# Side-chain changes in a minibinder against a recombinase

The target was a recombinase, possibly a single domain of it: MANEIDIYDAKNLNTATVKKFLKGGGQASDEELAMLLAISRNQNMNPFMKEVYFIKYGSAAAQIVVSRDFYRKRAFQNPNFAGIEVGVIVLNKDGVLEHNEGTFKTKDQELVGAWARVHLKNTEIPVYVAVSYDEYVQMKNGQPNSMWTNKPCTMLGKVAESQALRMAFPAEFSGTYGEEEYPEPEKEPREVNGVKEPDRAQIESFDKENYAARKIEELKEKAQPQKEFVEEIGEAIDEITAEDF

The starting minibinder was: MSKVLIYMYEAVQYLLKAKALAPHSRDILMAVNYLRSVYDQYVAAGSEEEKERLRGRARNAREAAQEVYEYIKSQ

Predicted complex (target, then binder):
Amino acid sequence: MANEIDIYDAKNLNTATVKKFLKGGGQASDEELAMLLAISRNQNMNPFMKEVYFIKYGSAAAQIVVSRDFYRKRAFQNPNFAGIEVGVIVLNKDGVLEHNEGTFKTKDQELVGAWARVHLKNTEIPVYVAVSYDEYVQMKNGQPNSMWTNKPCTMLGKVAESQALRMAFPAEFSGTYGEEEYPEPEKEPREVNGVKEPDRAQIESFDKENYAARKIEELKEKAQPQKEFVEEIGEAIDEITAEDF
Amino acid sequence: MSKVLIYMYEAVQYLLKAKALAPHSRDILMAVNYLRSVYDQYVAAGSEEEKERLRGRARNAREAAQEVYEYIKSQ
């Protein structure tokens, strides 16, 4: 349209354009789309420019995944940014761990991790992260997928880098994951004896509110020790972040 | 108990000790801001699977908190 919407212009980023043109946007709730739009606008990200991805699986909560290239772009624009280092952690033949400079290893070294360090002008200690290969490798049929098979050091280094940049600039990336951190969906457990068709009317006549109330009560009992722990952590975080005394 | 919660709790303990030694350290502020980000994602998560995805980040928050504390203690 002369009126054609340029979807690559951030000013045209709205609920209608996301629903129409972004994969998965039609499955998302209005609240989820509003959250994506708010984050994208606040961080000057454009999902159509592949700076951020919207991942939605059915009724599960949507995930907002930031590209590694955008993390680096934003870091270079920050006046406190003073550089980044990335490497891998390897196990040598003699059983000694080593931090390699850069995302490479020799054939005699076993990849076990990756590290990244972000230097900031306004802090004494660089932001440092390390990630484990076993926690982040993406599997397909019990084996690493093609990217992790062919480029494991590169992929794991990207995970470490994205986490380090998110730690160094948390206000800009709160609520997001790097795409290299997002695990493949686990196979759902096979339901033993799924719902029988002849019993559909019986299931639909089941008192759903009583069932739901009982289920919620069970979850509360299961979660009660963790809930107290979660509250204690939150209170301590608030205490630590209190202004100067 | 979930490892995510354990890592966040350990991070809190390191930062409380660090705060007592150096109340105005910007290293503490950076570490606690990252920990808060992980904590907020944990609280907002809608499933145990989403919570478990935070394990690596929670571990990094604990390691950062520990390094900040050890640095401050060594001064």

Nothing was tested in the laboratory; all structures and effects on binding were a model's predictions.

## E to N at position 63, E to A at position 67

The starting design could not be placed reliably, so neither glutamate had known contacts. This candidate was expected to be a much stronger binder and became the reference for further changes. N63 found no lasting partner, and A67 only grazed target I125. Removing unfavorable charge or bulk probably mattered more than any new contact.

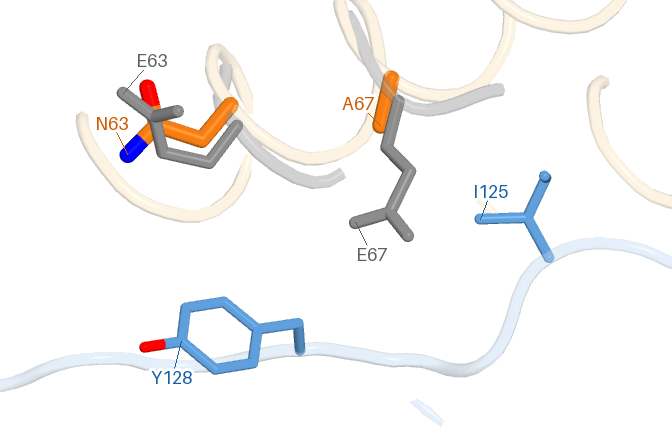
E to N at position 63 and E to A at position 67 (old gray, new orange), with target I125 and Y128 (blue). Each close-up shows one of several predicted models, with close polar atoms joined by dashes; some don't hold up in repeat predictions, and the text doesn't count them.

## R to E at position 57, A to Q at position 64

R57 lay against target Y177 and paired with target E181, but sat near the target's positive R166. A64 touched target M167. Predicted binding was stronger, and both changes entered the reference.

E57 formed a salt bridge with target R166 and, like binder Q41, hydrogen-bonded to target Y177. Q64 kept its packing and added hydrogen bonds to the target backbone at P126 and Y128. Turning repulsion into attraction, satisfying backbone groups with an amide, or both could explain the gain.

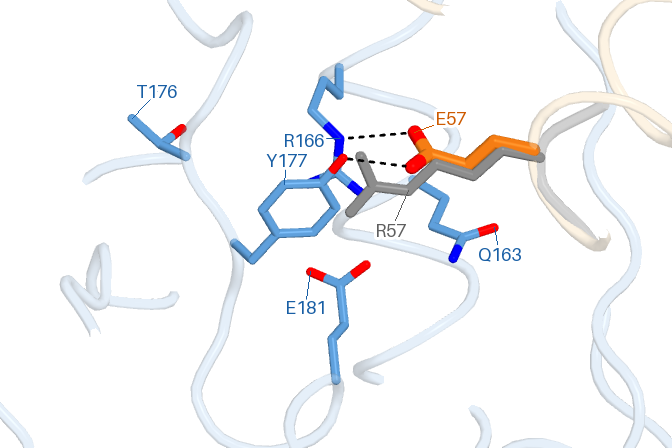
R to E at position 57, with target Q163, R166, T176, Y177 and E181.

## Y to L at position 9, Y to R at position 34

Y9 rested on target F229 and I233, and Y34 on target R166 and M167. The pair was predicted to impair binding and was dropped. L9 kept both partners and R34 bonded to the backbone of target Y128, but E57 lost target Y177. A positive charge near target R166 may have been unfavorable, as may the smaller leucine.

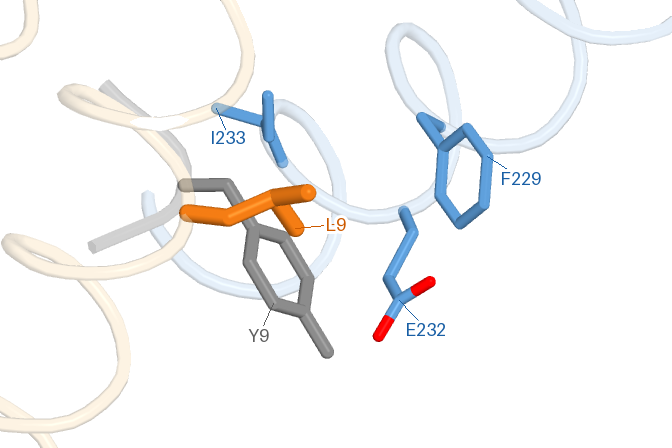
Y to L at position 9, with target F229, E232 and I233.

## K to H at position 19, L to G at position 35

K19 hydrogen-bonded to the target's I240 backbone and touched its E243 and F245, while L35 covered target I237. Predicted binding was far weaker than the reference's. H19 touched only target I240, G35 scarcely reached target I237, and binder H24 and I28 lost target F245. Lost packing and glycine's tendency to destabilize helices were plausible causes.

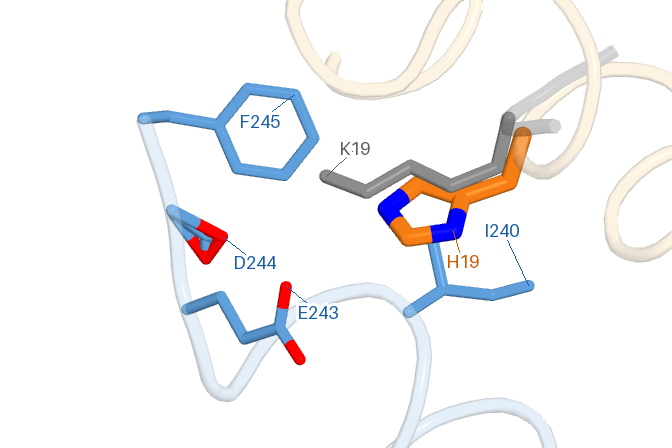
K to H at position 19, with target I240, E243, D244 and F245.

## I to K at position 28, R to E at position 59

I28 leaned on target F245, and R59 formed a salt bridge with target E135. The candidate was far inferior by the score and was discarded. K28 met target I240 instead, and E59 had no consistent partner. Giving up a hydrophobic contact, a charge pair or both probably explained the decline.

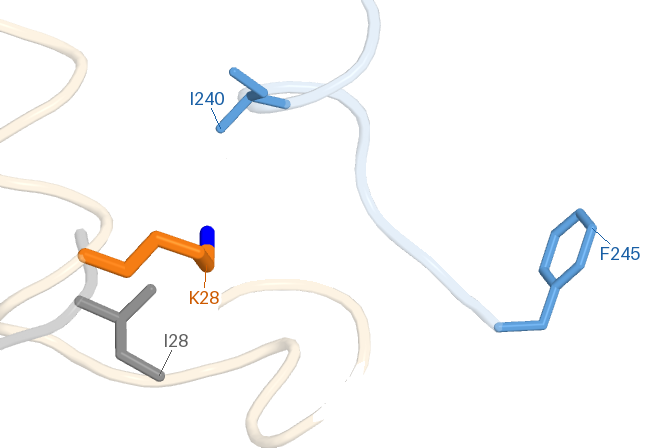
I to K at position 28, with target I240 and F245.

## M to W at position 8, I to L at position 28

M8 contacted target I233, and I28 target F245. This candidate was expected to be a weaker binder than the reference. The binder shifted, with W8 keeping its partner and L28 left without one. Either tryptophan's bulk or leucine's different branching could have disturbed the fit.

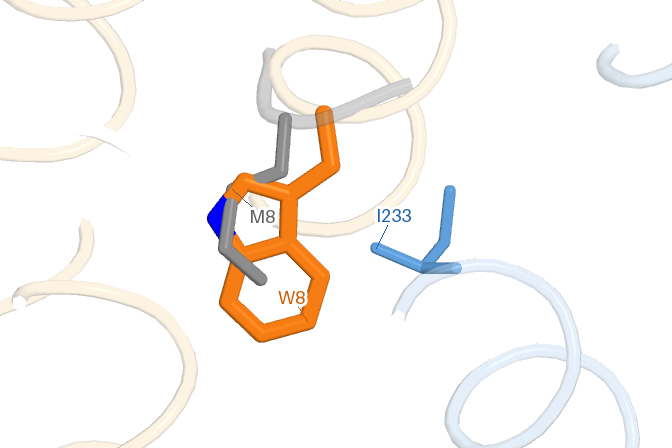
M to W at position 8, overlaid on the new pose, with target I233.

## H to S at position 24, R to Y at position 26

Loop residue H24 bonded to the target's D244 backbone and touched its F245; R26 brushed target N122 and T123. The changes were predicted to be tolerated, and the reference stood. S24 hardly reached target F245, whereas Y26 settled against target N122. Either these contacts mattered little or loss and gain cancelled.

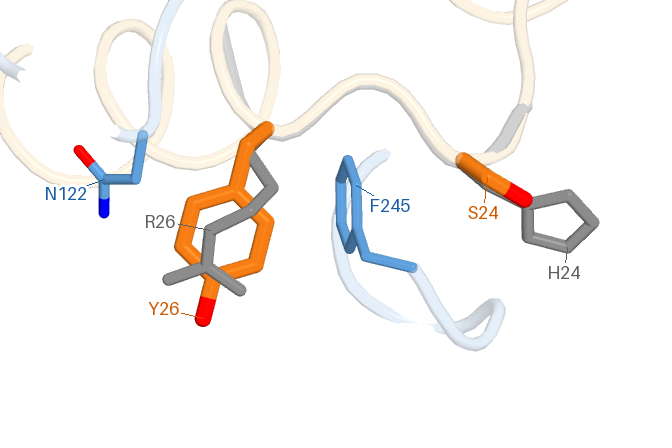
R to Y at position 26 and H to S at position 24, overlaid, with target N122 and F245.

## M to Q at position 8, D to N at position 27

M8 touched target I233, while D27 lay against the target's T123 and E124 and bonded to its backbone at E124 and I125. Predicted binding was essentially unchanged, and neither change was kept. Q8 retained the packing and N27 the backbone bonds, suggesting that position 27 did not need a negative charge.

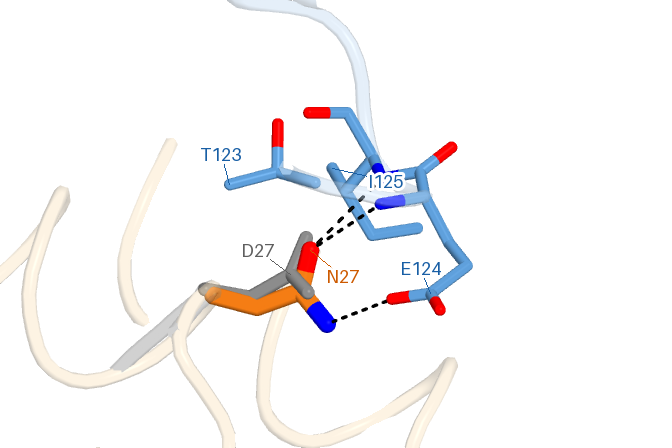
D to N at position 27, overlaid, with target T123, E124 and I125.

## I to V at position 28, Y to I at position 34

In helix 2, I28 met target F245, and Y34 target R166 and M167. By the score the candidate was comparable to the reference, which remained. V28 held its contact, and I34 lay on target V127 and M167. Smaller hydrophobic side chains apparently sufficed, with valine preserving isoleucine's branching near the backbone.

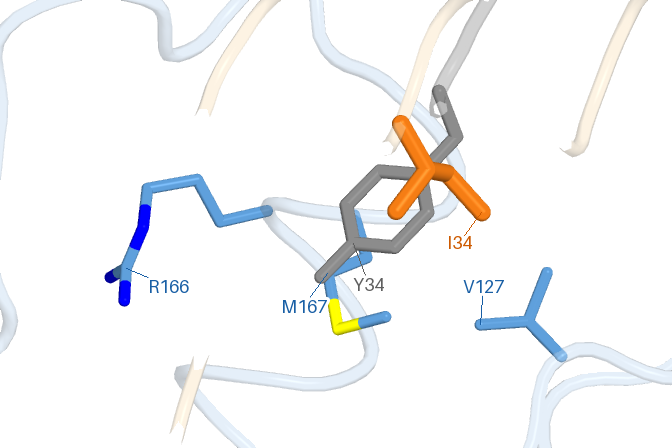
Y to I at position 34, with target V127, R166 and M167.

## L to I at position 35, R to T at position 36

Both old residues touched target I237, and R36 also formed a salt bridge with target D238 and a hydrogen bond with target T241. Predicted binding held about level, leaving the reference in place. I35 maintained the packing, but T36 merely skimmed target I237. The arginine's polar contacts therefore seemed dispensable.

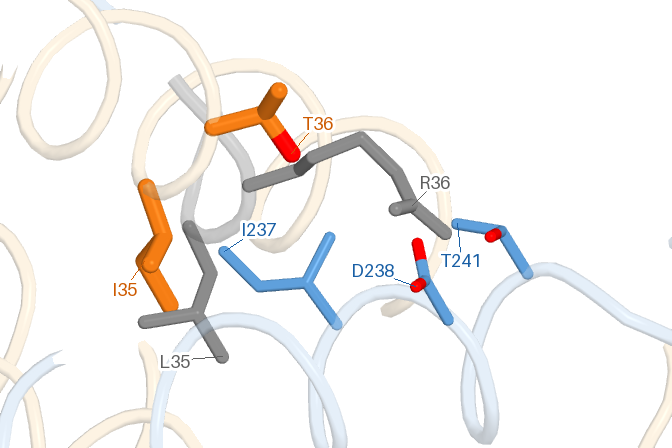
R to T at position 36 and L to I at position 35, with target I237, D238 and T241.

## R to K at position 36, A to L at position 67

R36 engaged target I237, D238 and T241, while A67 just reached target I125. The combination was predicted to be severely damaging and was rejected. K36 kept only target I237, and the binder moved: L67 met target A16 and K20, and D27 left target T123 and E124 for target N14 and T15. Leucine may have been too large for the original arrangement.

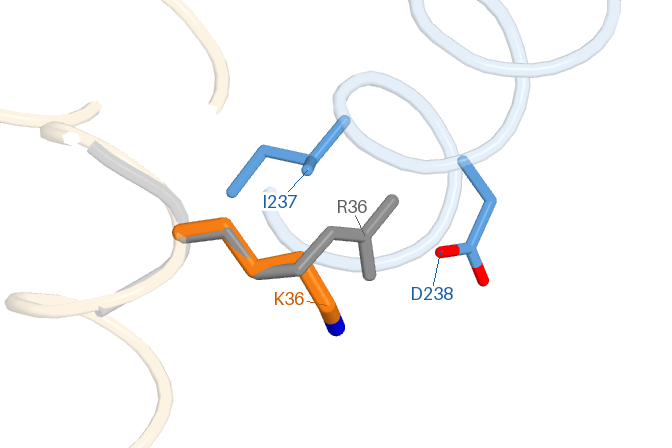
R to K at position 36, overlaid, with target I237 and D238.

## L to F at position 16, R to K at position 36

L16 rested on target I240, and R36 on target I237, D238 and T241. The candidate was expected to bind about as well as the reference and was not adopted. F16 spread across target A236, E239 and I240, while K36 again kept only target I237. Lysine's apparent harmlessness here pointed to L67 as the previous candidate's likelier problem.

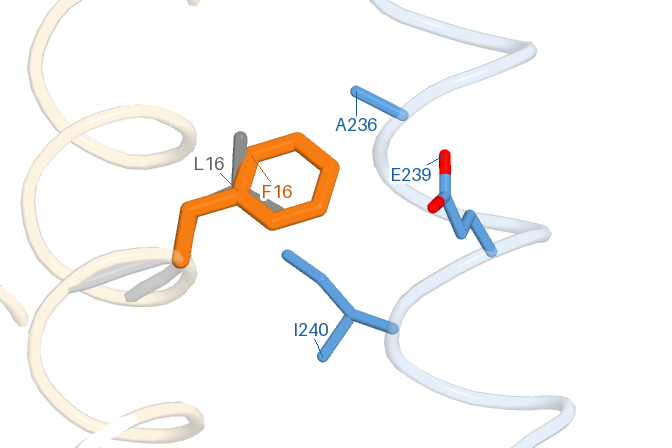
L to F at position 16, overlaid, with target A236, E239 and I240.

## R to E at position 36, N to L at position 60

R36 paired with target D238; N60 touched the target's V129 and bonded to its A130 backbone. These changes were predicted to impair binding greatly and were set aside. E36 placed a negative charge beside target D238. L60 contacted target V129, Q163 and M167, but its side chain could not hydrogen-bond. Binder Q41 and E57 also lost target Y177. Repulsion and missing hydrogen bonds could each have contributed.

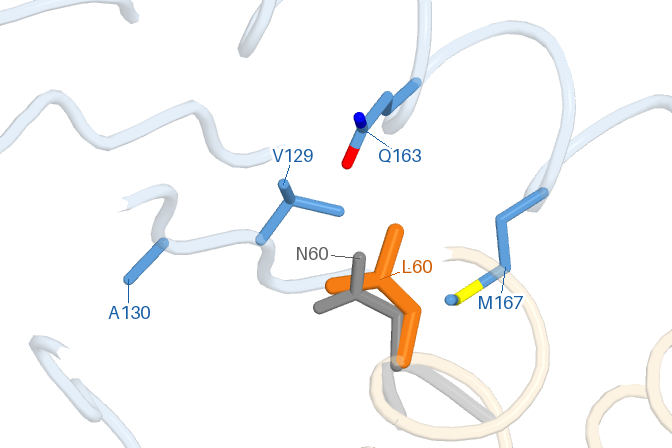
N to L at position 60, overlaid, with target V129, A130, Q163 and M167.

## H to V at position 24, I to R at position 28

Both old residues touched target F245, and H24 bonded to the backbone of target D244. The candidate was inferior to the reference by the score. V24 had no stable contact, R28 only grazed target I240, and K19 also lost target F245. Uncovering that aromatic ring was a likely cost.

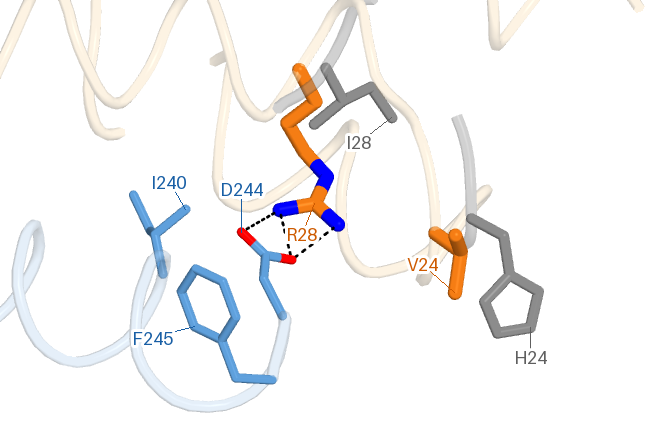
I to R at position 28 and H to V at position 24, with target I240, D244 and F245.

## R to L at position 36, Y to R at position 42

R36 contacted target I237, D238 and T241, whereas Y42 lightly touched target Q226 and V230. Predicted binding was much weaker, so the reference stayed. Both new residues made only marginal contact, the binder shifted, and its H24 and I28 lost target F245. Since threonine had been tolerated at position 36, the local contacts did not explain so large a decline.

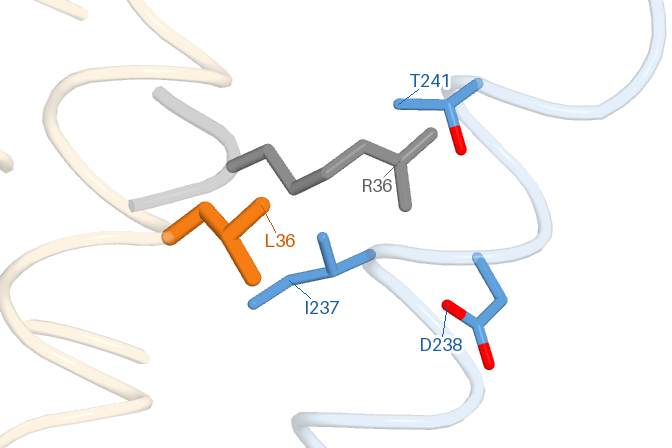
R to L at position 36, with target I237, D238 and T241.

## D to K at position 27, Y to M at position 34

D27 bonded to the target backbone at E124 and I125, and Y34 lay against target R166 and M167. Expected to be a far weaker binder, this candidate was not retained. K27 gained a salt bridge with target E124 but lost the backbone bonds. M34 had the same partners as the tolerated I34, making lysine the likelier cause, though it was not isolated.

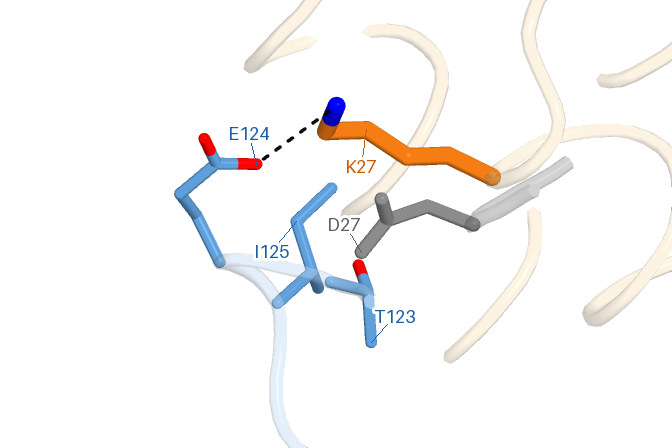
D to K at position 27, with target T123, E124 and I125.

## The final design and the target's preferences

The best design was the second candidate, carrying E57, N63, Q64 and A67, with far stronger predicted binding than the start: MSKVLIYMYEAVQYLLKAKALAPHSRDILMAVNYLRSVYDQYVAAGSEEEKERLRGEARNARNQAQAVYEYIKSQ

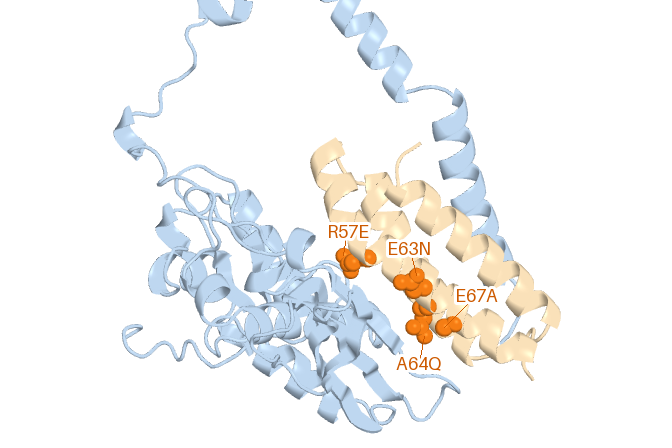
The final complex, with the target pale blue, the binder pale orange and changed side chains as orange spheres.

The predictions favored nonpolar packing from binder positions 9, 16 and 35 along the target helix spanning F229 to I240. They also favored covering target F245 with isoleucine or valine at position 28, alongside binder K19.

Along the target's E124 to A130 backbone, they favored hydrogen-bonding side chains: aspartate or asparagine at binder position 27, asparagine at 60 and glutamine at 64. Glutamate at 57 complemented target R166 and Y177, arginine at 59 matched target E135, and tyrosine or isoleucine at 34 suited target M167.

Changes always came in pairs, so individual preferences remained inferences. With that caution, the predictions favored avoiding positive charge at binder positions 27, 28, 34 and 57, glycine at 35, glutamate at 36, paired glutamates at 63 and 67, and a bulky side chain at 67.